# Nanobody design against a bacterial cupin type-2 domain-containing protein

The target was a bacterial cupin type-2 domain-containing protein.

Target sequence: MATALLCAGAGCARDSVLERASLGTHAVAGGKAVTRVEVQRLTLPPGFKAGPHTHPGPVVCYVTEGRILFQVKGQPARYYTAGQTIFEPASTPIERFDNDSSSAPATFIATYLLGDQDTELLHRLQ

Starting nanobody (VHH), numbered sequentially rather than by an antibody scheme: QVQLVESGGGLVQPGRSLRLSCAASGYIYDDDFLAWYRQAPGKQRELVASISNDDLTYYADSVKGRFTISRDNGKNTVYLQMNSLKPEDTAVYYCNVIFLGYWGQGTQVTVSS

Predicted complex (target, then binder):
Amino acid sequence: MATALLCAGAGCARDSVLERASLGTHAVAGGKAVTRVEVQRLTLPPGFKAGPHTHPGPVVCYVTEGRILFQVKGQPARYYTAGQTIFEPASTPIERFDNDSSSAPATFIATYLLGDQDTELLHRLQ
Amino acid sequence: QVQLVESGGGLVQPGRSLRLSCAASGYIYDDDFLAWYRQAPGKQRELVASISNDDLTYYADSVKGRFTISRDNGKNTVYLQMNSLKPEDTAVYYCNVIFLGYWGQGTQVTVSS
């Protein structure tokens, strides 16, 4: 709920207000028994291509710098830039997770939701 | 399991050179992006250099012209040649196979007079 603008004295000014902005809500199909959360900051060099892969649990990526070309297999690719989140569903083929810039790195915070039996963060599909 | 072992760090005077090596076991460097990162005390880990599977290179502005990344797939090893070292280059240096997310223990480079 947005906080109303506060007015004081001779003028009306907005100094400090708690603001909430949703960056997305994502269903975890079938659920996931999460026993640990791993958080990493990753910087991808220009031209990086992840190639097709899956994750054993859901991953939420928050882009802090540059842009990421993200594509779930069978869906259109989309660019994500600083301030946006990417959701990678568990056990879902990811076709692209790329930094296609020729000159600039891209940085994001990846949050991995993992269970006790998850020993790797991703699996290649080659 | 994949293991990455960095070596070649040390204490050197400004202006000198070091060559870092990163050897992998349980993994073959043939079609992946290979990178060197560094982390100075109290700072976040930063990308220093990368080399693509087509041998295209990237260098951070702070090291461009002084550092050279290369790889020898026959030895399953990636290198970082560091010339004209400065005190600002002091850090733990890590190699990384970006796609797989594996990190070694790093090798300390200290540049001081």

All structures and binding changes described here were predicted by computation, not observed in experiments.

## Y29->R and L100->W

With Y29->R in CDR1 and L100->W in CDR3, the interface was predicted to be stronger than in the starting design. L100 had only grazed target R124, whereas W100 packed against target H53, L122 and R124. Y29 had made no lasting contact. R29 lay against target R124 and Q126 and hydrogen-bonded to the Q126 backbone, though its positive charge sat close to that of R124. Either change could have supplied the gain. Both were kept in the template, the best design so far, on which each step was built.

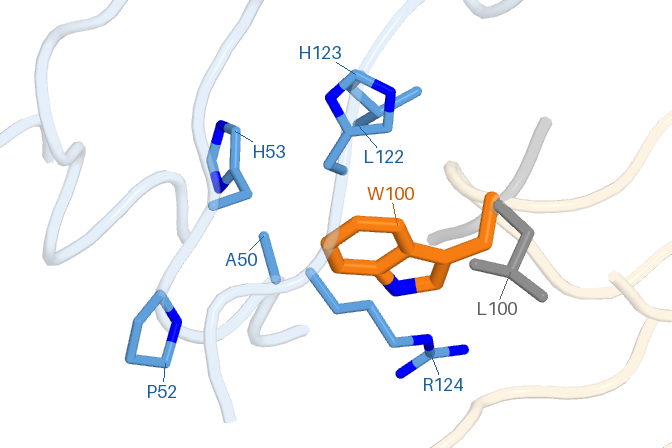
L100->W, with the old side chain in gray, the new one in orange and target residues, including H53, L122 and R124, in blue. Dashes in these pictures mark polar contacts in a single prediction; some don't hold up in repeat predictions, and the text doesn't count them.

## Y58->Q and Y102->L

With Y58->Q in CDR2 and Y102->L in CDR3, the target was expected to be held far more weakly than by the template. Y58 had rested on target P45, P46 and P105, while Y102 had only brushed target E120. The variant could not be placed reliably on the target, so its contacts were unknown. Aromatic rings pack well against prolines, which made the loss of Y58 the likelier cause, but this step did not separate the changes. Neither was kept.

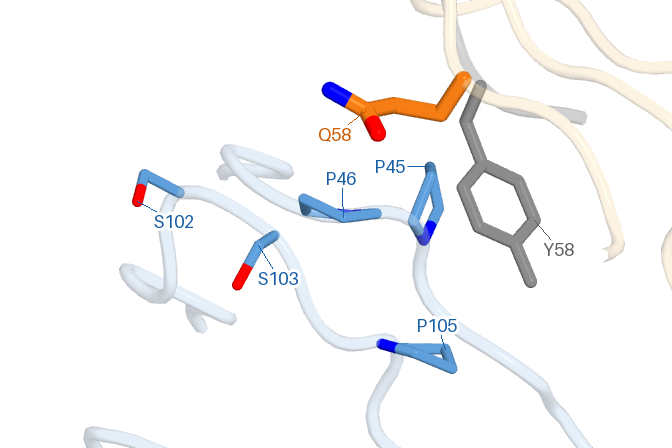
Y58->Q, shown with target P45, P46 and P105.

## F99->Y and Y102->W

The binder carrying F99->Y and Y102->W, both in CDR3, roughly matched the template in predicted binding. F99 had nestled among target F48, A50, H53, F97 and L122. Y99 retained those partners, reached target L42 and hydrogen-bonded to H53. W102 lay against target L121, while binder R29 stopped packing against target Q126. The site around position 99 seemed to accept either ring, but the added contacts brought no net gain, and the template was unchanged.

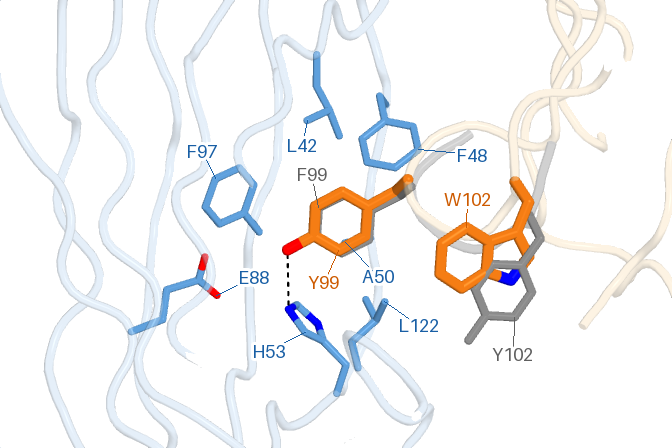
F99->Y and Y102->W, with target residues including L42, F48, H53 and L122.

## F33->L

With F33->L in CDR1, the modelled binder underperformed the template. F33 had covered target P45, G47 and F48, whereas leucine only skimmed P45 and F48. Elsewhere, binder W100 gained contact with target A50, and binder R29 lost its packing against target Q126. Leucine may have fitted this patch poorly, giving up the ring's contacts without enough in return. The change was dropped.

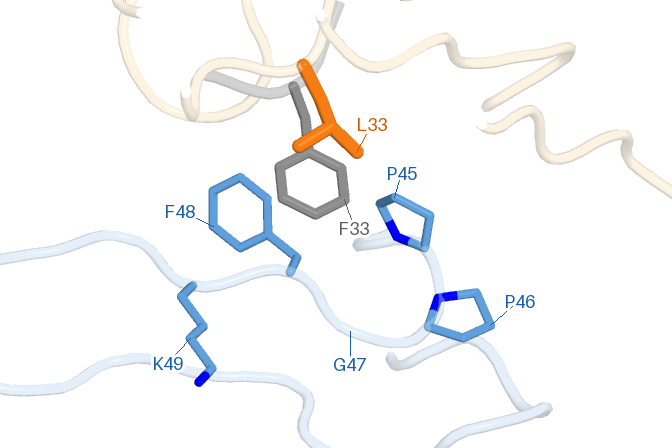
F33->L beside target P45, G47 and F48.

## Y58->D

When introduced into CDR2, Y58->D greatly impaired predicted binding. Tyrosine had spanned target P45, P46 and P105, but aspartate reached only P46. Binder R29 also lost its packing against target Q126. A short, charged side chain is costly to strip of water and was probably a poor partner for these nonpolar proline rings. Replacing Y58 was thus enough by itself to cause a large loss, and the tyrosine stayed.

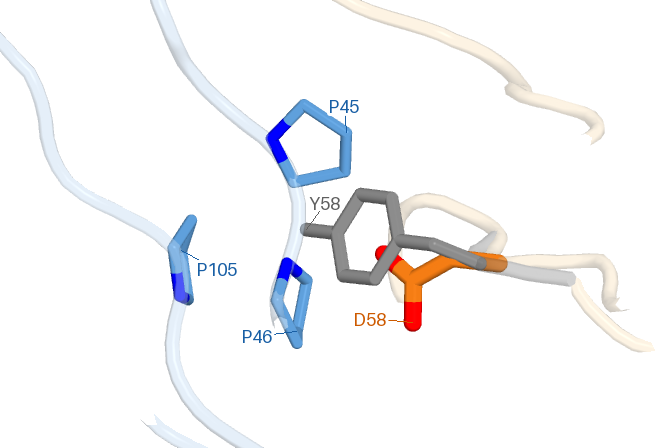
Y58->D next to target P45, P46 and P105.

## F33->V

The F33->V variant's affinity was estimated to be higher than the template's. At this CDR1 position, valine kept contact with target F48 but gave up target P45 and G47. Packing between binder R29 and target Q126, and between binder Y58 and target P105, also disappeared. The contacts did not explain the gain. Since leucine had done worse, valine's compact, beta-branched shape may have mattered more than simply removing the ring. V33 entered the template.

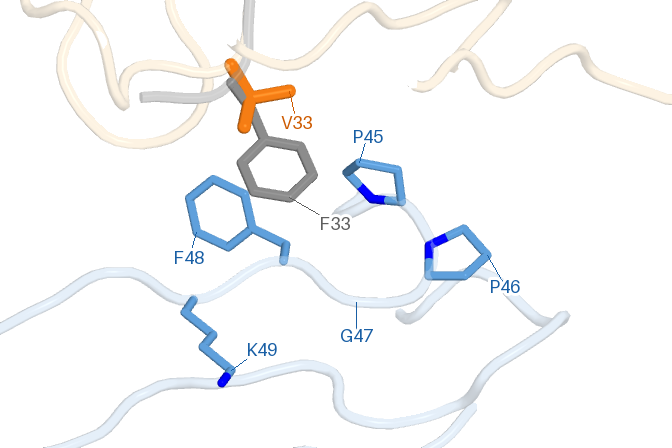
F33->V, shown with target P45, G47 and F48.

## W100->Y

Under W100->Y, the computed interface became neither clearly stronger nor weaker. In CDR3, tryptophan had lain against target H53, L122 and R124. Tyrosine kept L122 and R124 and exchanged H53 for target A50, to whose backbone it also hydrogen-bonded. The trade appeared about even, suggesting that either aromatic side chain could cover this surface. The template kept W100.

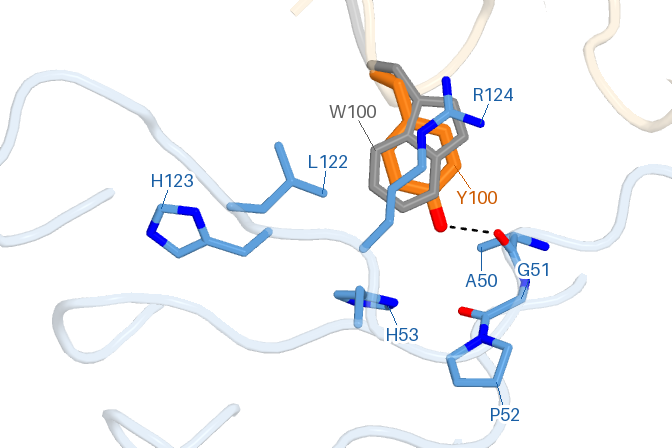
W100->Y among target A50, H53, L122 and R124.

## F99->S

With F99->S in CDR3, the target was predicted to be held more weakly. Serine found no stable partner where phenylalanine had engaged target F48, A50, H53, F97 and L122, and the binder shifted. Its D32 lost a salt bridge to target R124, and its Y58 and I98 left target P45. New contacts from binder R29 to the target K49 backbone, and from binder V33 to target P45 and G47, did not compensate. Serine was probably too small and polar for this largely hydrophobic site, and it was not kept.

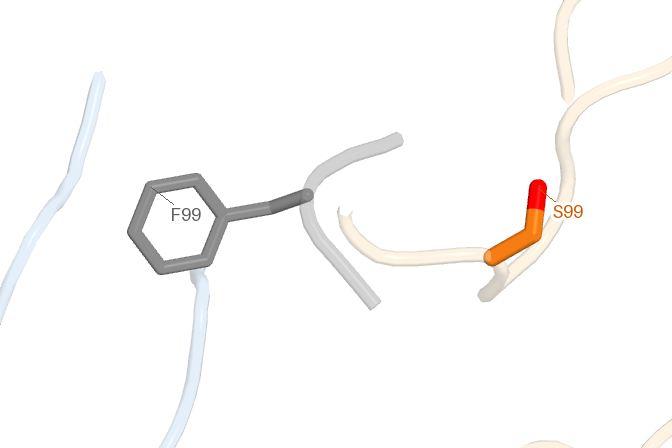
F99->S, with the old binder laid onto the new pose and no target residue near enough to draw.

## R29->P

The binder carrying R29->P in CDR1 fell short of the template in predicted binding. Proline still touched target R124 and removed the pairing of like charges. Binder W100 also reached target H123, and binder Y102 hydrogen-bonded to the target L121 backbone. These contacts did not account for the loss, though proline's restricted backbone may have strained the loop. R29 stayed.

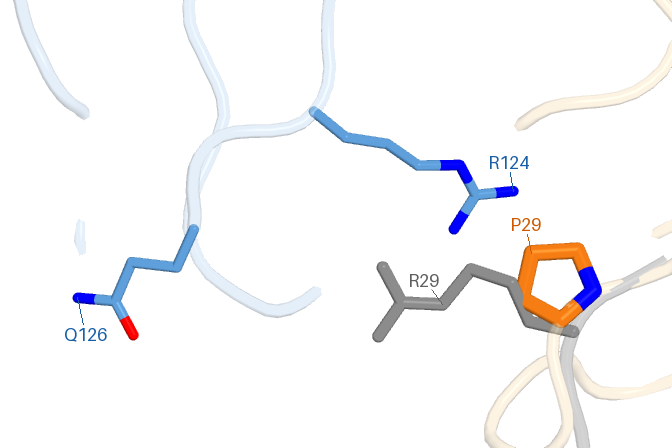
R29->P near target R124 and Q126.

## Y102->Q

With Y102->Q in CDR3, the modelled binder performed much like the template. In this template, Y102 had hydrogen-bonded to the backbone of target T119 and leaned on target L121. Glutamine made no persistent contact. Since losing those interactions cost little, they were probably peripheral to the interface. The change was not carried forward.

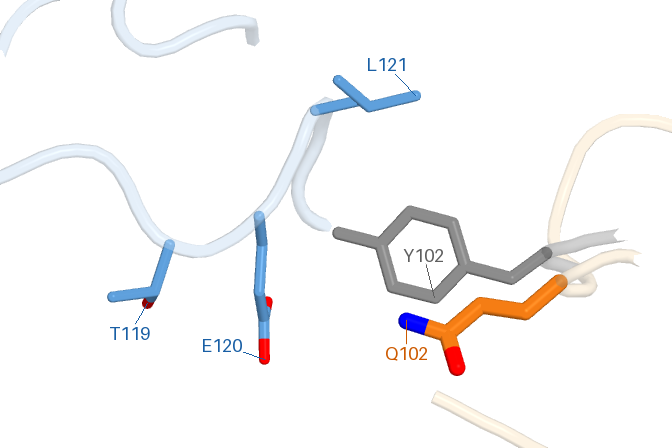
Y102->Q, shown with target T119, E120 and L121.

## D32->G

When introduced into CDR1, D32->G impaired predicted binding. Aspartate had formed a salt bridge with target R124, whereas glycine had no lasting contact. The neighbouring binder D31 took over the salt bridge, but this did not make up the difference. Position 32 may have presented the charge better, or glycine may have loosened the loop. D32 was retained.

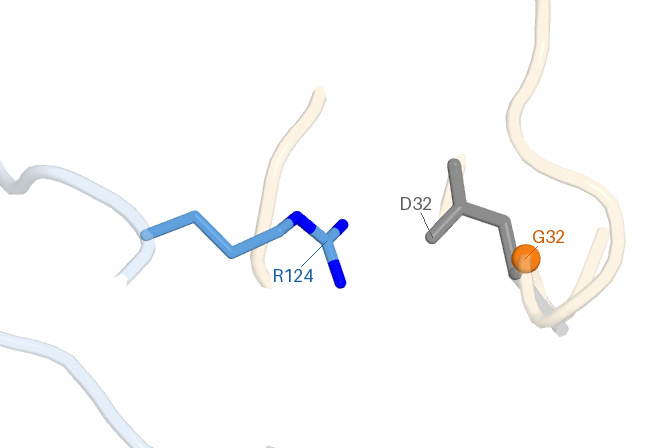
D32->G beside target R124.

## Y58->M and I98->F

The affinity of the variant with Y58->M in CDR2 and I98->F in CDR3 was estimated to be far below the template's. Y58 had rested against target P45 and P46, and I98 against target P45 and F48. No dependable bound arrangement emerged for the variant. Losing the ring at 58 was a plausible cause, as in earlier steps, and phenylalanine might also have crowded position 98. The effects could not be separated, and both changes were dropped.

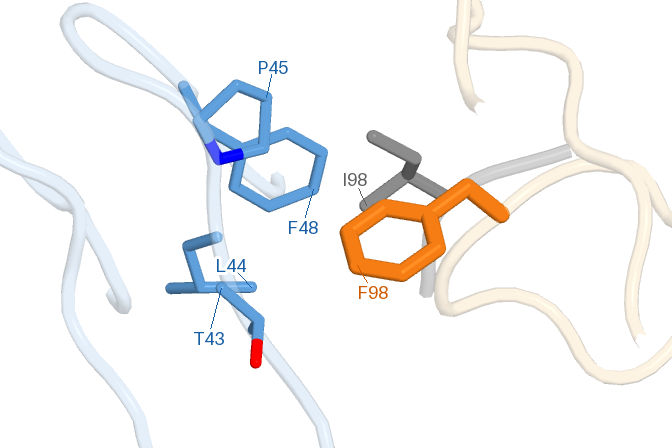
I98->F, shown with target T43, L44, P45 and F48.

## I98->V

Under I98->V, the interface was predicted to become stronger. Although one carbon smaller, valine kept this CDR3 position's contacts with target P45 and F48 and added target L44. Binder Y58 regained target P105 while letting go of target P45. The shorter side chain, still hydrophobic and beta-branched, may have let the loop settle closer to the target. V98 joined the template.

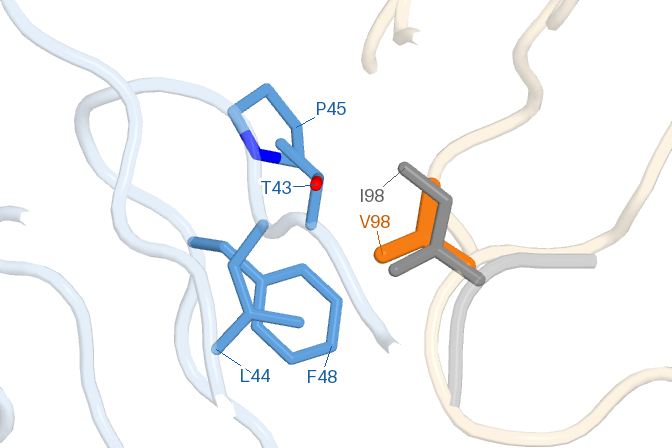
I98->V against target L44, P45 and F48.

## R29->W

With R29->W in CDR1, the target was expected to be held more weakly. Arginine had lain against target R124 despite their like charges, whereas tryptophan found no steady partner. A new hydrogen bond from binder Y27 to target R124 did not offset the change. The bulky, rigid ring may have been harder to accommodate than a flexible chain. The template kept R29.

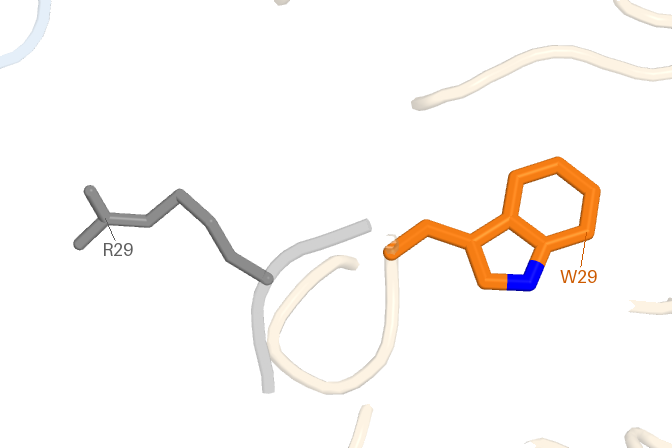
R29->W, with the old binder superimposed on the new pose and no target residue close enough to show.

## Y102->A

The binder carrying Y102->A in CDR3 was about level with the template in predicted binding. Here tyrosine had only grazed target E120, and alanine made no sustained contact. Together with the glutamine result, this suggested that the side chain at 102 contributed little. The template was left as it was.

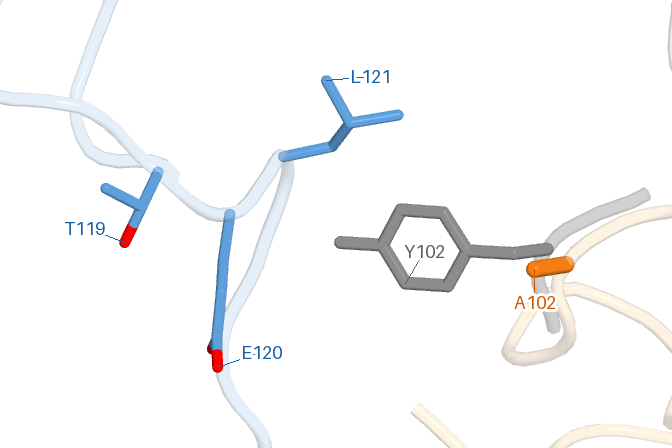
Y102->A near target T119, E120 and L121.

## F99->A

With F99->A in CDR3, the modelled binder underperformed the template by a wide margin. Alanine kept none of the ring's contacts with target F48, A50, H53, F97 and L122. Binder V98 lost target P45, binder V33 moved from target F48 to P45 and G47, and binder R29 hydrogen-bonded to the target K49 backbone. As with serine, a small side chain seemed to leave the site unfilled and unsettle nearby packing. F99 stayed.

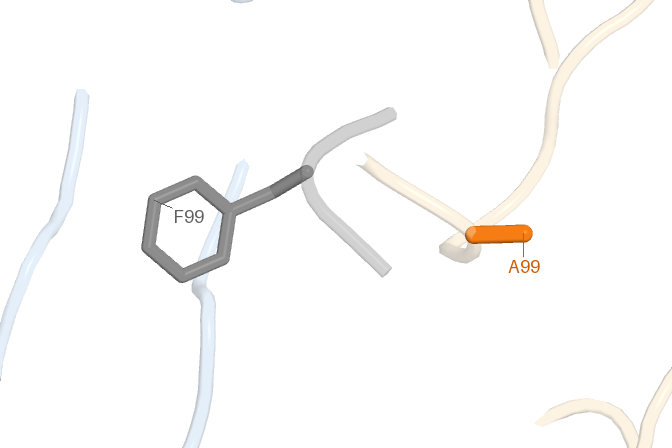
F99->A, with the old binder overlaid on the new pose and no target residue within drawing range.

## R29->E

When introduced into CDR1, R29->E had little effect on predicted binding. Glutamate lay against target R124 as arginine had, removing the like-charge pairing without forming a salt bridge. Since both charges were tolerated while proline and tryptophan did worse, a long, flexible, polar side chain seemed to matter more here than the sign of its charge. R29 remained in the template.

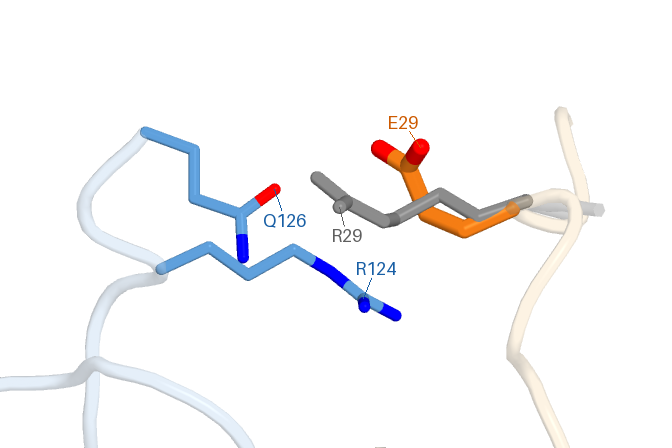
R29->E beside target R124 and Q126.

## V97->W

The V97->W variant's affinity was estimated to be lower than the template's. This CDR3 valine had only brushed target R124, and tryptophan made no stable contact. Binder D32 lost its salt bridge to target R124, and binder V98 came away from target P45 and F48. Meanwhile, binder R29 hydrogen-bonded to the target K49 backbone, and binder V33 reached target P45 and G47. The added bulk probably displaced useful neighbours, and the change was dropped.

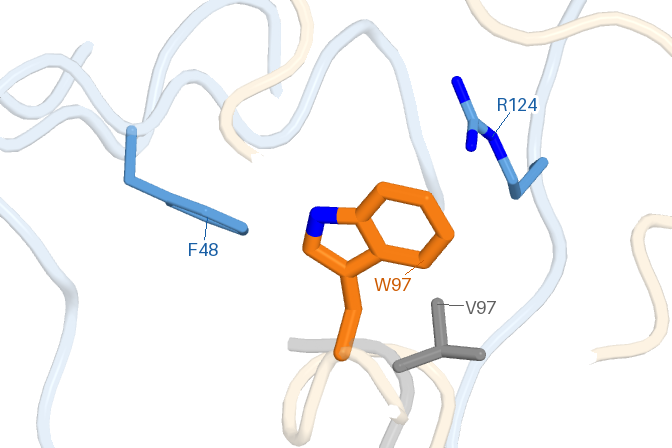
Binder V97->W, shown with target F48 and R124.

## The design with Y29->R, F33->V, I98->V and L100->W

The best design overall was the template reached with I98->V, which also carried Y29->R, L100->W and F33->V. It was predicted to bind far better than the starting nanobody, and its interface was modelled with confidence.

Final sequence: QVQLVESGGGLVQPGRSLRLSCAASGYIRDDDVLAWYRQAPGKQRELVASISNDDLTYYADSVKGRFTISRDNGKNTVYLQMNSLKPEDTAVYYCNVVFWGYWGQGTQVTVSS

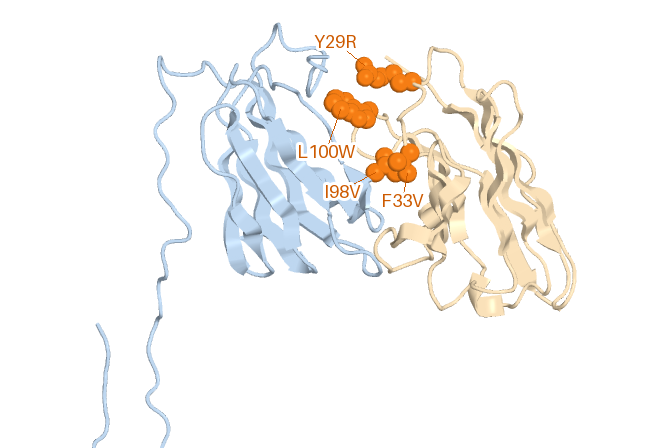
The whole final complex, with the target in pale blue, the binder in pale orange and the side chains that differ from the start as orange spheres.

## What the predictions favored against this target

The predictions most clearly favored aromatic rings at binder positions 58 and 99. Y58 covered target P46 and P105, and every variant lacking it did far worse. F99 filled the site formed by target F48, A50, H53, F97 and L122, where tyrosine also appeared acceptable in a paired change. At position 100, tryptophan and tyrosine served about equally against target L122 and R124.

Around target F48, the predictions preferred compact valines at binder positions 33 and 98. Near target R124, they favored aspartate at 32 for its salt bridge and a flexible residue of either charge at 29. Position 102 appeared to matter little. The binder framework also contributed contacts, though these positions were never varied: its Y37, Q44 and R45 hydrogen-bonded to the target strand bearing R41 and T43, and its L47, along with S50 in CDR2, met target P45.

The predictions argued against small side chains at 99, removing the ring at 58, leucine at 33, glycine at 32, proline or tryptophan at 29, and tryptophan at 97.